Designing a nanobody against the delta subunit of an archaeal 2-oxoglutarate oxidoreductase

This site posed a problem of mixed chemistry. Leucine, isoleucine and tyrosine on the target's helices lay beside loops carrying prolines, cysteines and lysines, so a binder had to cover greasy surface while accommodating positive charges and exposed backbone. All structures and binding effects described here came from computation rather than measurement.

The target sequence: MSLNQQTQVSTRGKKSFEVLVIKDRCKECSLCIELCPPKILERDSSYNRFGYRPTRVTDNSKCVGCRICEYACPEFAIFVKEVKQ

The starting nanobody: EVQLVESGGGLVQPGGSLRLSCAASGVTGYVYVAGWFRQAPGKGREFVATHIDYDGSERTNYADSVKGRFTISRDNAGNSVYLQMNSLRAEDTAVYYCLFNIEDEDEEGYFYDYWGQGTQVTVSS

A model of the two together, with the target as the first chain:
């Protein structure tokens, strides 16, 4: 990864992404946590209604928008959205 | 244009082995994730394995259903990914798709997902 001259020429702000967790769907499998390249997901200290500790986002500003967590979740509990500017 | 070419699928008996390959061409940015997903008829897409190379560290991850039987690897250039599948079971029957997640060469922090067209794996006696 380099600070390519294109970043300076673009004049557009960096795209932002939001990771959304539907906490009551999460069953604590940890797959999204293991797969996140910048490692911005962790197990919440709190429990959902069904006794699982769901995934929480530690630093949403570092999400790279790869959607791997979304693709891999067997419970459809986590999604990535682009934030409009 | 990034293009992904999958190969190595086929028909195999239970207990057999296959090696899937996925070669990416046209890659101009850094490949952070290379991996495999699969989809059986009438079912949703399922994670199989990934190789992650991000911020100076490498990790591999496997779905529980394939741990100990499947091994993911990448070549030294990182533009090809492989899935060695041993001790195959009927439940492994699916179309296998490779996934590359590639950072944009010109825009730091922008990542793009590229999917292959899929290769059929059929485990049947």

Residues are numbered sequentially along each chain, not by an antibody scheme. At the start, the nanobody's framework lay against the target's helices, CDR2 met the stretch from Glu34 to Lys39, and CDR3 reached Lys15 and the region from Val64 to Tyr71. Each step mutated the nanobody, working from the best design so far.

Step 1. With arginine in place of Tyr110, the design ranked lower. This CDR3 tyrosine had rested against the target's Lys15, which the arginine only grazed. An aromatic ring can lie along a lysine's carbon chain, whereas a second positive charge was probably unwelcome there. Tyrosine stayed.

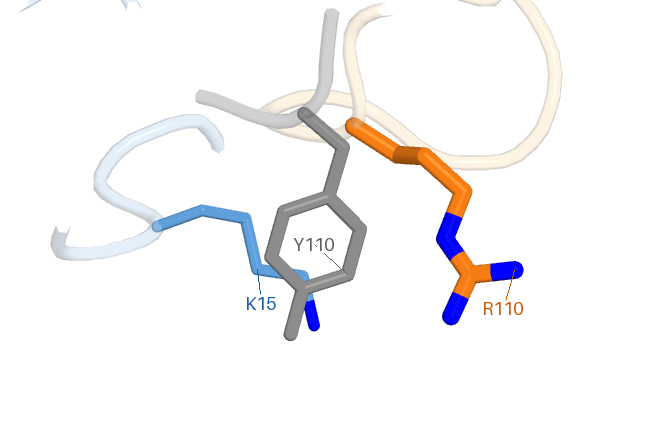
Arginine in place of Tyr110 near the target's Lys15, with the old side chain gray, the new one orange and target residues blue. These views use one predicted model apiece and draw its polar contacts as dashes; some don't hold up in repeat predictions, and the text doesn't count them.

Step 2. Tyrosine in place of Arg59 was predicted to diminish binding sharply. The CDR2 arginine had hydrogen-bonded to the backbone of the target's Glu34 and Cys36, and lay against Lys39 despite their like charges. The variant could not be placed reliably, suggesting that those bonds outweighed any repulsion. Arginine was retained.

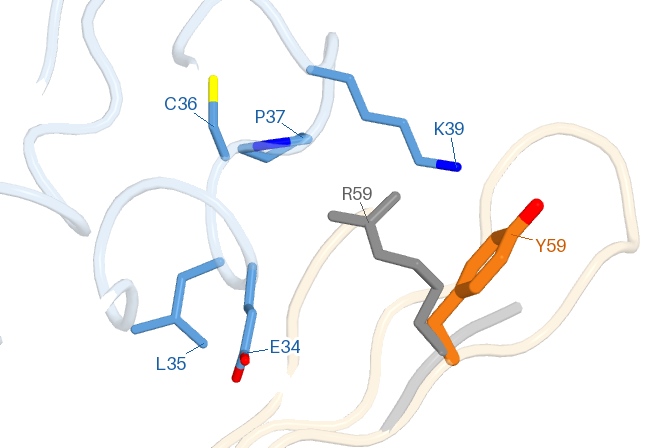
Tyrosine in place of Arg59, overlaid on the earlier pose beside target residues Glu34, Cys36 and Lys39.

Step 3. Tryptophan in place of Thr50, aspartate in place of Arg59 and valine in place of Gly109 together ranked far lower and were dropped. No dependable pose emerged. Aspartate might have complemented the target's Lys39, but could not donate arginine's hydrogen bonds. Tryptophan may also have crowded the target's Leu35, which the small threonine had touched.

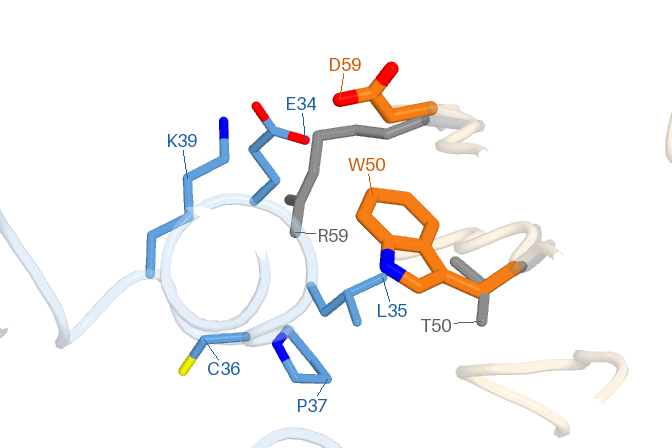
Aspartate in place of Arg59 and tryptophan in place of Thr50, overlaid on the earlier pose near the target's Glu34 to Pro37.

Step 4. Tyrosine in place of both Thr50 and Leu99 ranked far lower, and neither was kept. The threonine had met the target's Leu35, and the CDR3 leucine its Ile68 and Tyr71. Two large rings may not have fitted against these helices, though the uncertain pose left the cause open.

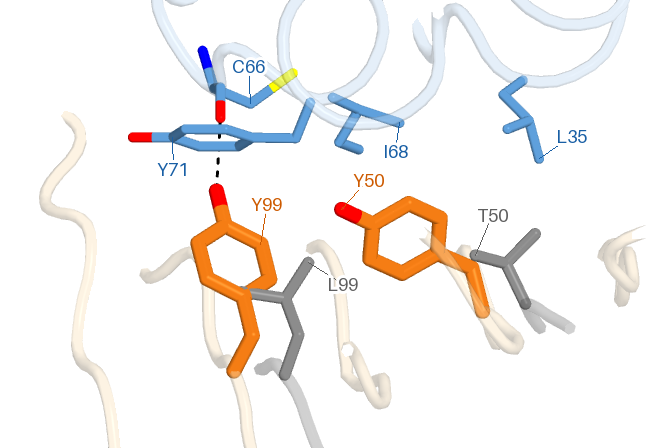
Tyrosine in place of Thr50 and Leu99, with the target's Leu35, Ile68 and Tyr71.

Step 5. Glutamine in place of Arg59, leucine in place of Asn101 and glutamate in place of Gly109 were predicted to diminish binding greatly. Again the complex was poorly defined, and the starting design stood. Glutamine is shorter than arginine and uncharged, so weaker bonding to the target's backbone was plausible, but either CDR3 mutation could have contributed.

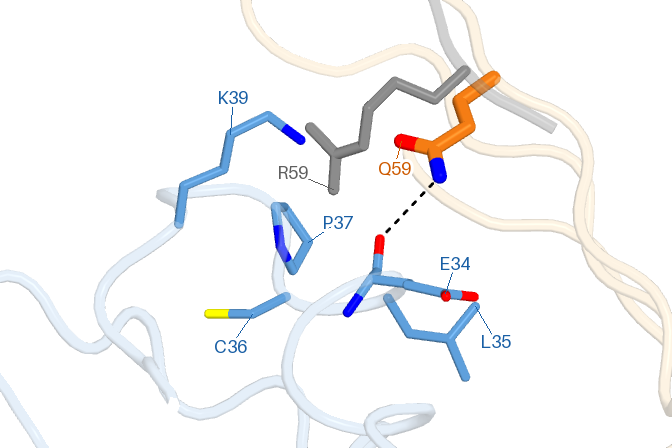
Glutamine in place of Arg59, with the target's Glu34, Cys36 and Lys39.

Step 6. A variant with histidine in place of Tyr54 and leucine in place of Gly109 ranked far lower and was discarded. It had no trustworthy pose. The CDR2 tyrosine had covered the target's Pro37 and Pro38, for which histidine offered a smaller, more polar ring. The glycine had only brushed the target's Lys14, but may have helped CDR3 bend.

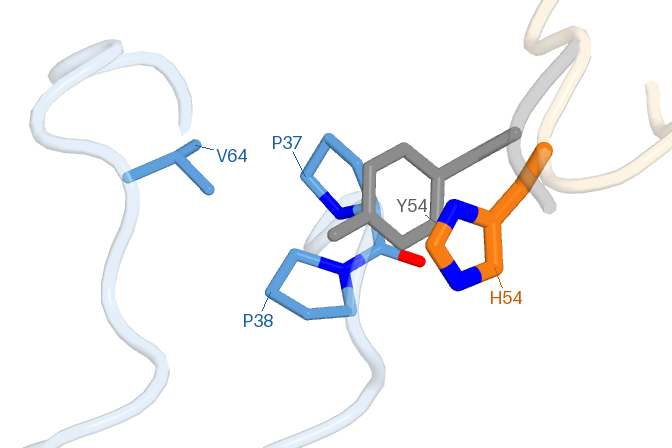
Histidine in place of Tyr54, overlaid on the earlier pose by the target's Pro37, Pro38 and Val64.

Step 7. Tryptophan in place of Tyr54, with tyrosine in place of Phe111, was predicted to boost binding. Tryptophan kept both target prolines and also reached Val64, while residue 111 stayed on that same valine. The pose shifted, bringing the nanobody's Tyr32 onto Pro37 and costing its Asp113 the packing against the target's Tyr71. Broader nonpolar coverage was a likely explanation, although the mutations were not tested apart. Both were carried forward.

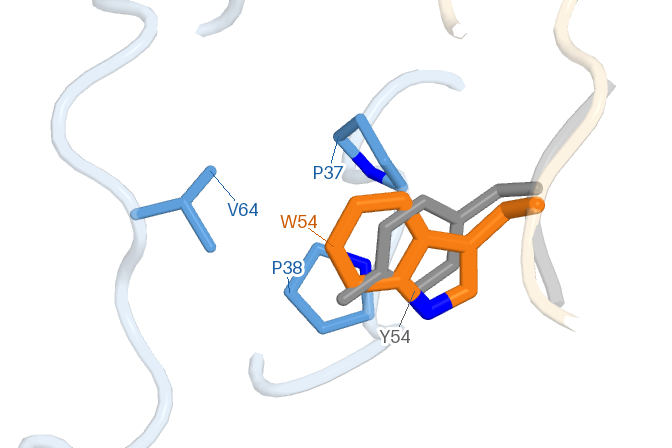
Tryptophan in place of Tyr54, with the target's Pro37, Pro38 and Val64.

Step 8. Threonine in place of Asp113 ranked higher and became the best design so far. The CDR3 aspartate had hydrogen-bonded to the target's Tyr71, whereas threonine made only glancing contact with Tyr71 and Cys66. The contacts did not explain the gain; perhaps a neutral side chain was cheaper to shield from water beside this greasy patch.

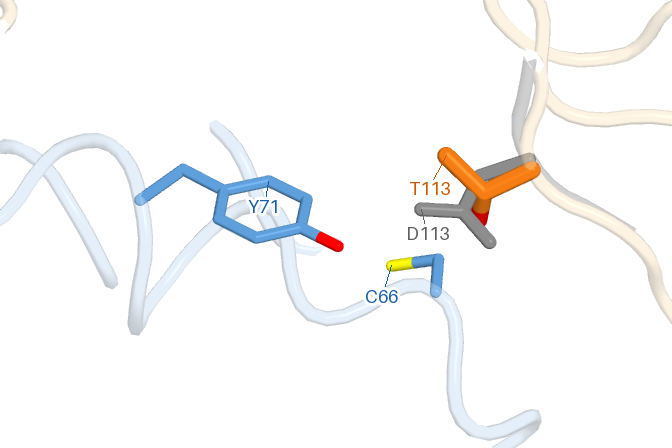
Threonine in place of Asp113, with the target's Cys66 and Tyr71.

Step 9. Tyrosine in place of Glu107 and glutamate in place of Tyr110 left the ranking about level. Tyr110 had by now lain along the target's Arg12 to Lys14, bonding to the backbone of Arg12 and Gly13. Glutamate hardly reached this loop, and Tyr107 found no stable partner, while the nanobody's Val33 gained the target's Ile68. The loop contacts seemed dispensable, but the pair was not adopted.

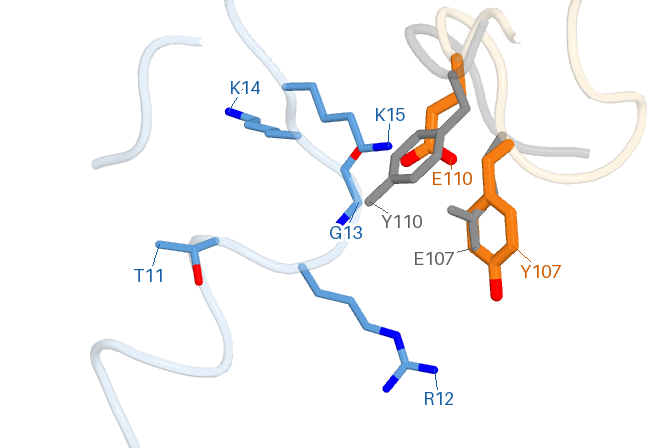
Glutamate in place of Tyr110 and tyrosine in place of Glu107, near the target's Arg12 to Lys15.

Step 10. Leucine in place of Ile52, phenylalanine in place of Glu108 and asparagine in place of Tyr111 ranked far lower and were set aside. Residue 52 in CDR2 kept the target's Leu35 but lost Pro37; Asn111 still met Val64, and Phe108 made no lasting contact. The nanobody's Tyr32 left Pro37 and Val64, and its Leu99 left Ile68. New contacts from its Val33 and Thr113 evidently did not compensate for the lost nonpolar packing.

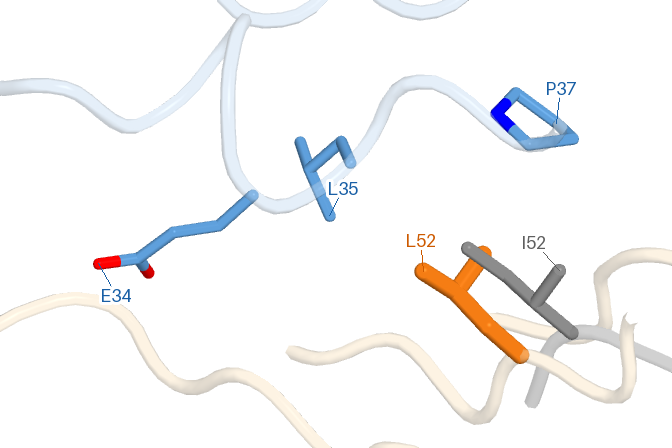
Leucine in place of Ile52, with the target's Leu35 and Pro37.

Step 11. Aspartate in place of Ser57 made little difference to predicted binding, so serine remained. This CDR2 position went from having no steady partner to forming a salt bridge with the target's Lys39. Elsewhere, the nanobody's Val33 gained Ile68 and its Tyr110 lost a bond to Arg12. Exposed salt bridges often yield little, because water already satisfies both charges.

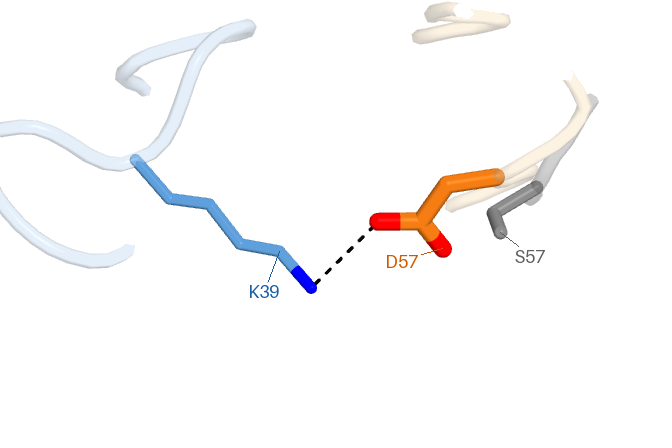
Aspartate in place of Ser57, with the target's Lys39.

Step 12. Predicted binding diminished greatly with leucine in place of Trp54 and glutamate in place of Tyr112. The variant lacked a convincing pose and was abandoned. Leucine probably could not span the target's Pro37, Pro38 and Val64 as tryptophan had. Tyr112 had scarcely touched the target's Val9, but a charge there might have disturbed CDR3.

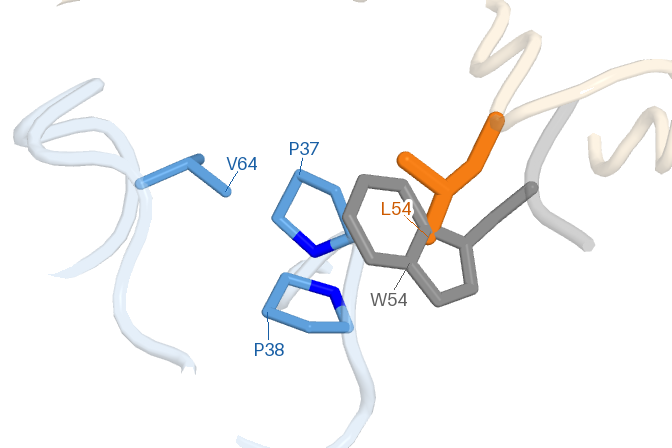
Leucine in place of Trp54, with the target's Pro37, Pro38 and Val64.

Step 13. Glutamine in place of Glu107 and histidine in place of Tyr114 ranked lower and were not kept. Glutamine picked up the target's Lys15, while residue 114 had no steady contact before or after. The surrounding gains and losses matched step 10, including the nanobody's Leu99 leaving the target's Ile68, so the harm may have been indirect.

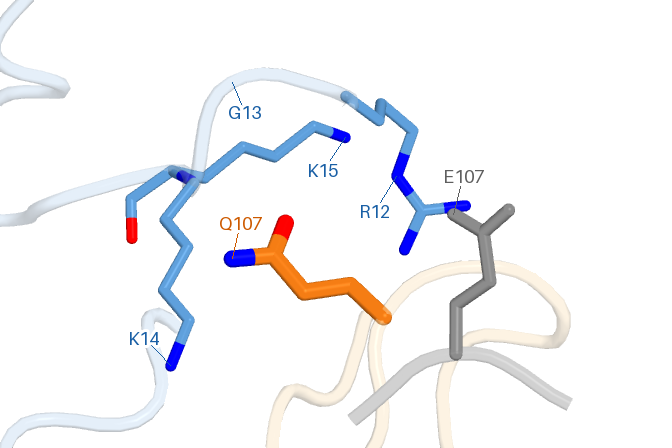
Glutamine in place of Glu107, with the target's Arg12 to Lys15.

Step 14. Threonine in place of Val31, leucine in place of Asn101 and tyrosine in place of Glu107 were predicted to boost binding. Leucine offered the target's Cys66 a less polar partner than asparagine had; Thr31 in CDR1 made no steady contact, and Tyr107 merely skimmed Arg12. The nanobody's Val33 gained the target's Pro37 and Ile68, and its Thr113 bonded to the Cys66 backbone, while its Tyr32 lost Pro37 and Val64 and its Tyr110 lost packing on Arg12. No single mutation could be credited, and all three were carried forward.

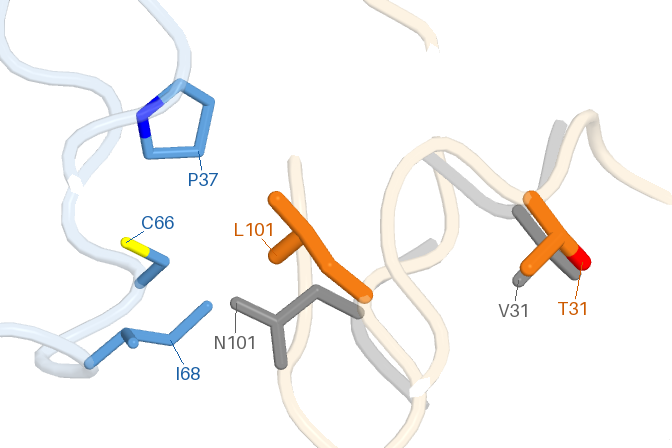
Leucine in place of Asn101 and threonine in place of Val31, with the target's Pro37, Cys66 and Ile68.

Step 15. With aspartate in place of Ser57 and glutamate in place of Tyr110, the design ranked about the same. The salt bridge to the target's Lys39 returned, while residue 110 traded packing on Lys14 and Lys15 for a faint touch on Thr11. Neither acid appeared to add much, and the best design so far was unchanged.

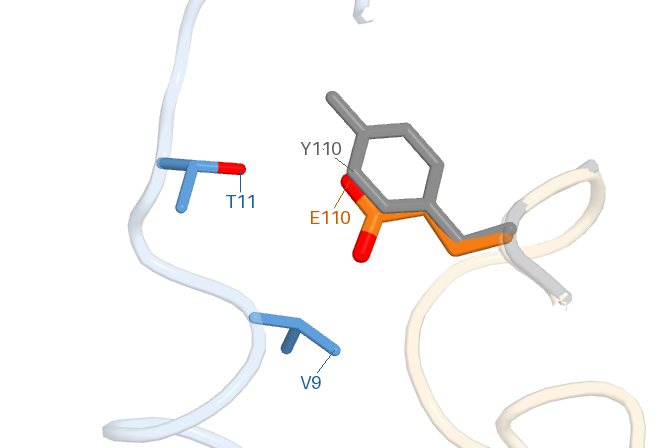
Glutamate in place of Tyr110, with the target's Val9 and Thr11.

Step 16. Tyrosine in place of Ile52, glutamine in place of Tyr107 and valine in place of Thr113 ranked far lower and were rejected. Tyr52 kept the target's Leu35 and Pro37 and added a bond to the Leu35 backbone, Gln107 still grazed Arg12, and Val113 touched Cys66 without threonine's hydrogen bond. The pose moved, separating the nanobody's Phe47 from the target's Ala72 and breaking its Arg59 bond to Glu34. The bulkier residue 52 may have displaced these neighbors.

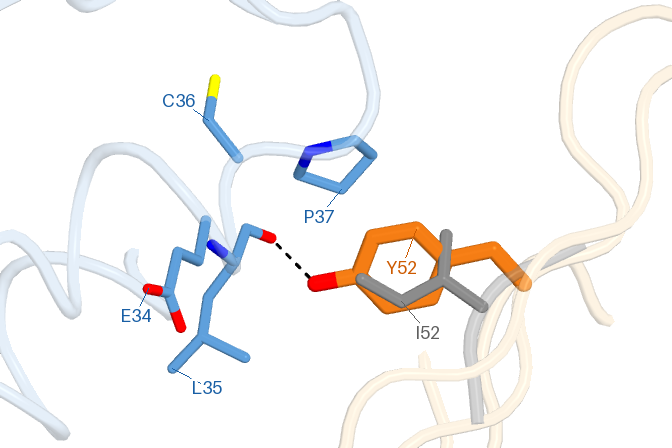
Tyrosine in place of Ile52, with the target's Glu34 to Pro37.

Step 17. Histidine in place of Leu99, proline in place of Tyr107 and arginine in place of Tyr111 were predicted to diminish binding severely. In a shifted pose, histidine held the target's Ile68 but lost Tyr71, proline had no steady partner, and arginine remained on Val64. More polar side chains probably suited these nonpolar spots poorly, and none of the mutations was kept.

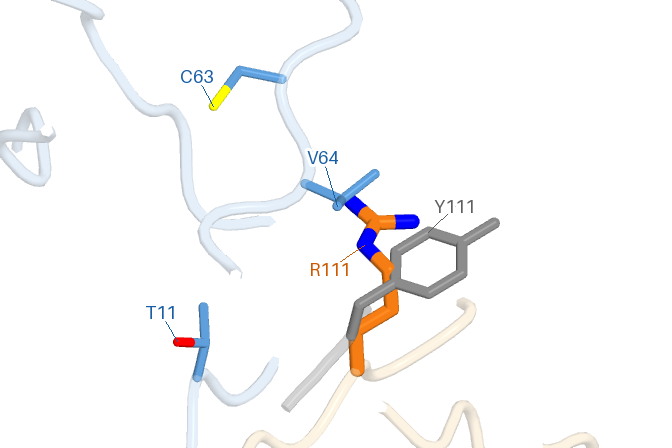
Arginine in place of Tyr111, with the target's Thr11, Cys63 and Val64.

The best design overall came from step 14. Carrying Thr31, Trp54, Leu101, Tyr107, Tyr111 and Thr113, it ranked far higher than the start and had a confidently predicted interface.

Its sequence: EVQLVESGGGLVQPGGSLRLSCAASGVTGYTYVAGWFRQAPGKGREFVATHIDWDGSERTNYADSVKGRFTISRDNAGNSVYLQMNSLRAEDTAVYYCLFLIEDEDYEGYYYTYWGQGTQVTVSS

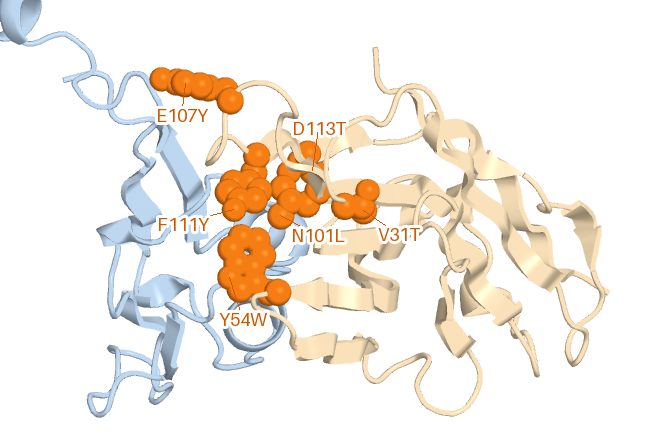
The final complex, with the target pale blue, the nanobody pale orange and the side chains that differ from the start as orange spheres.

The predictions favored broad nonpolar coverage anchored by backbone hydrogen bonds. The nanobody's Phe37, Phe47 and Trp115 covered the target's helices, with compact Thr50 and Ile52 on Leu35 and aliphatic Val33 and Leu99 on Ile68. The favored design had a large aromatic at 54 across the target's prolines, another aromatic at 111 on Val64, and leucine at 101 on Cys66. Arginine at 59 bonded to the target's backbone at Glu34, Cys36 and Pro37, and neutral threonine was preferred to aspartate at 113.

A salt bridge to the target's Lys39 brought no predicted gain. The predictions argued against replacing Arg59 or putting arginine at 110. Less certainly, since these mutations came in combinations, they also disfavored rings at 50, 52 or 99, smaller residues at 54, asparagine or arginine at 111, and replacing Gly109.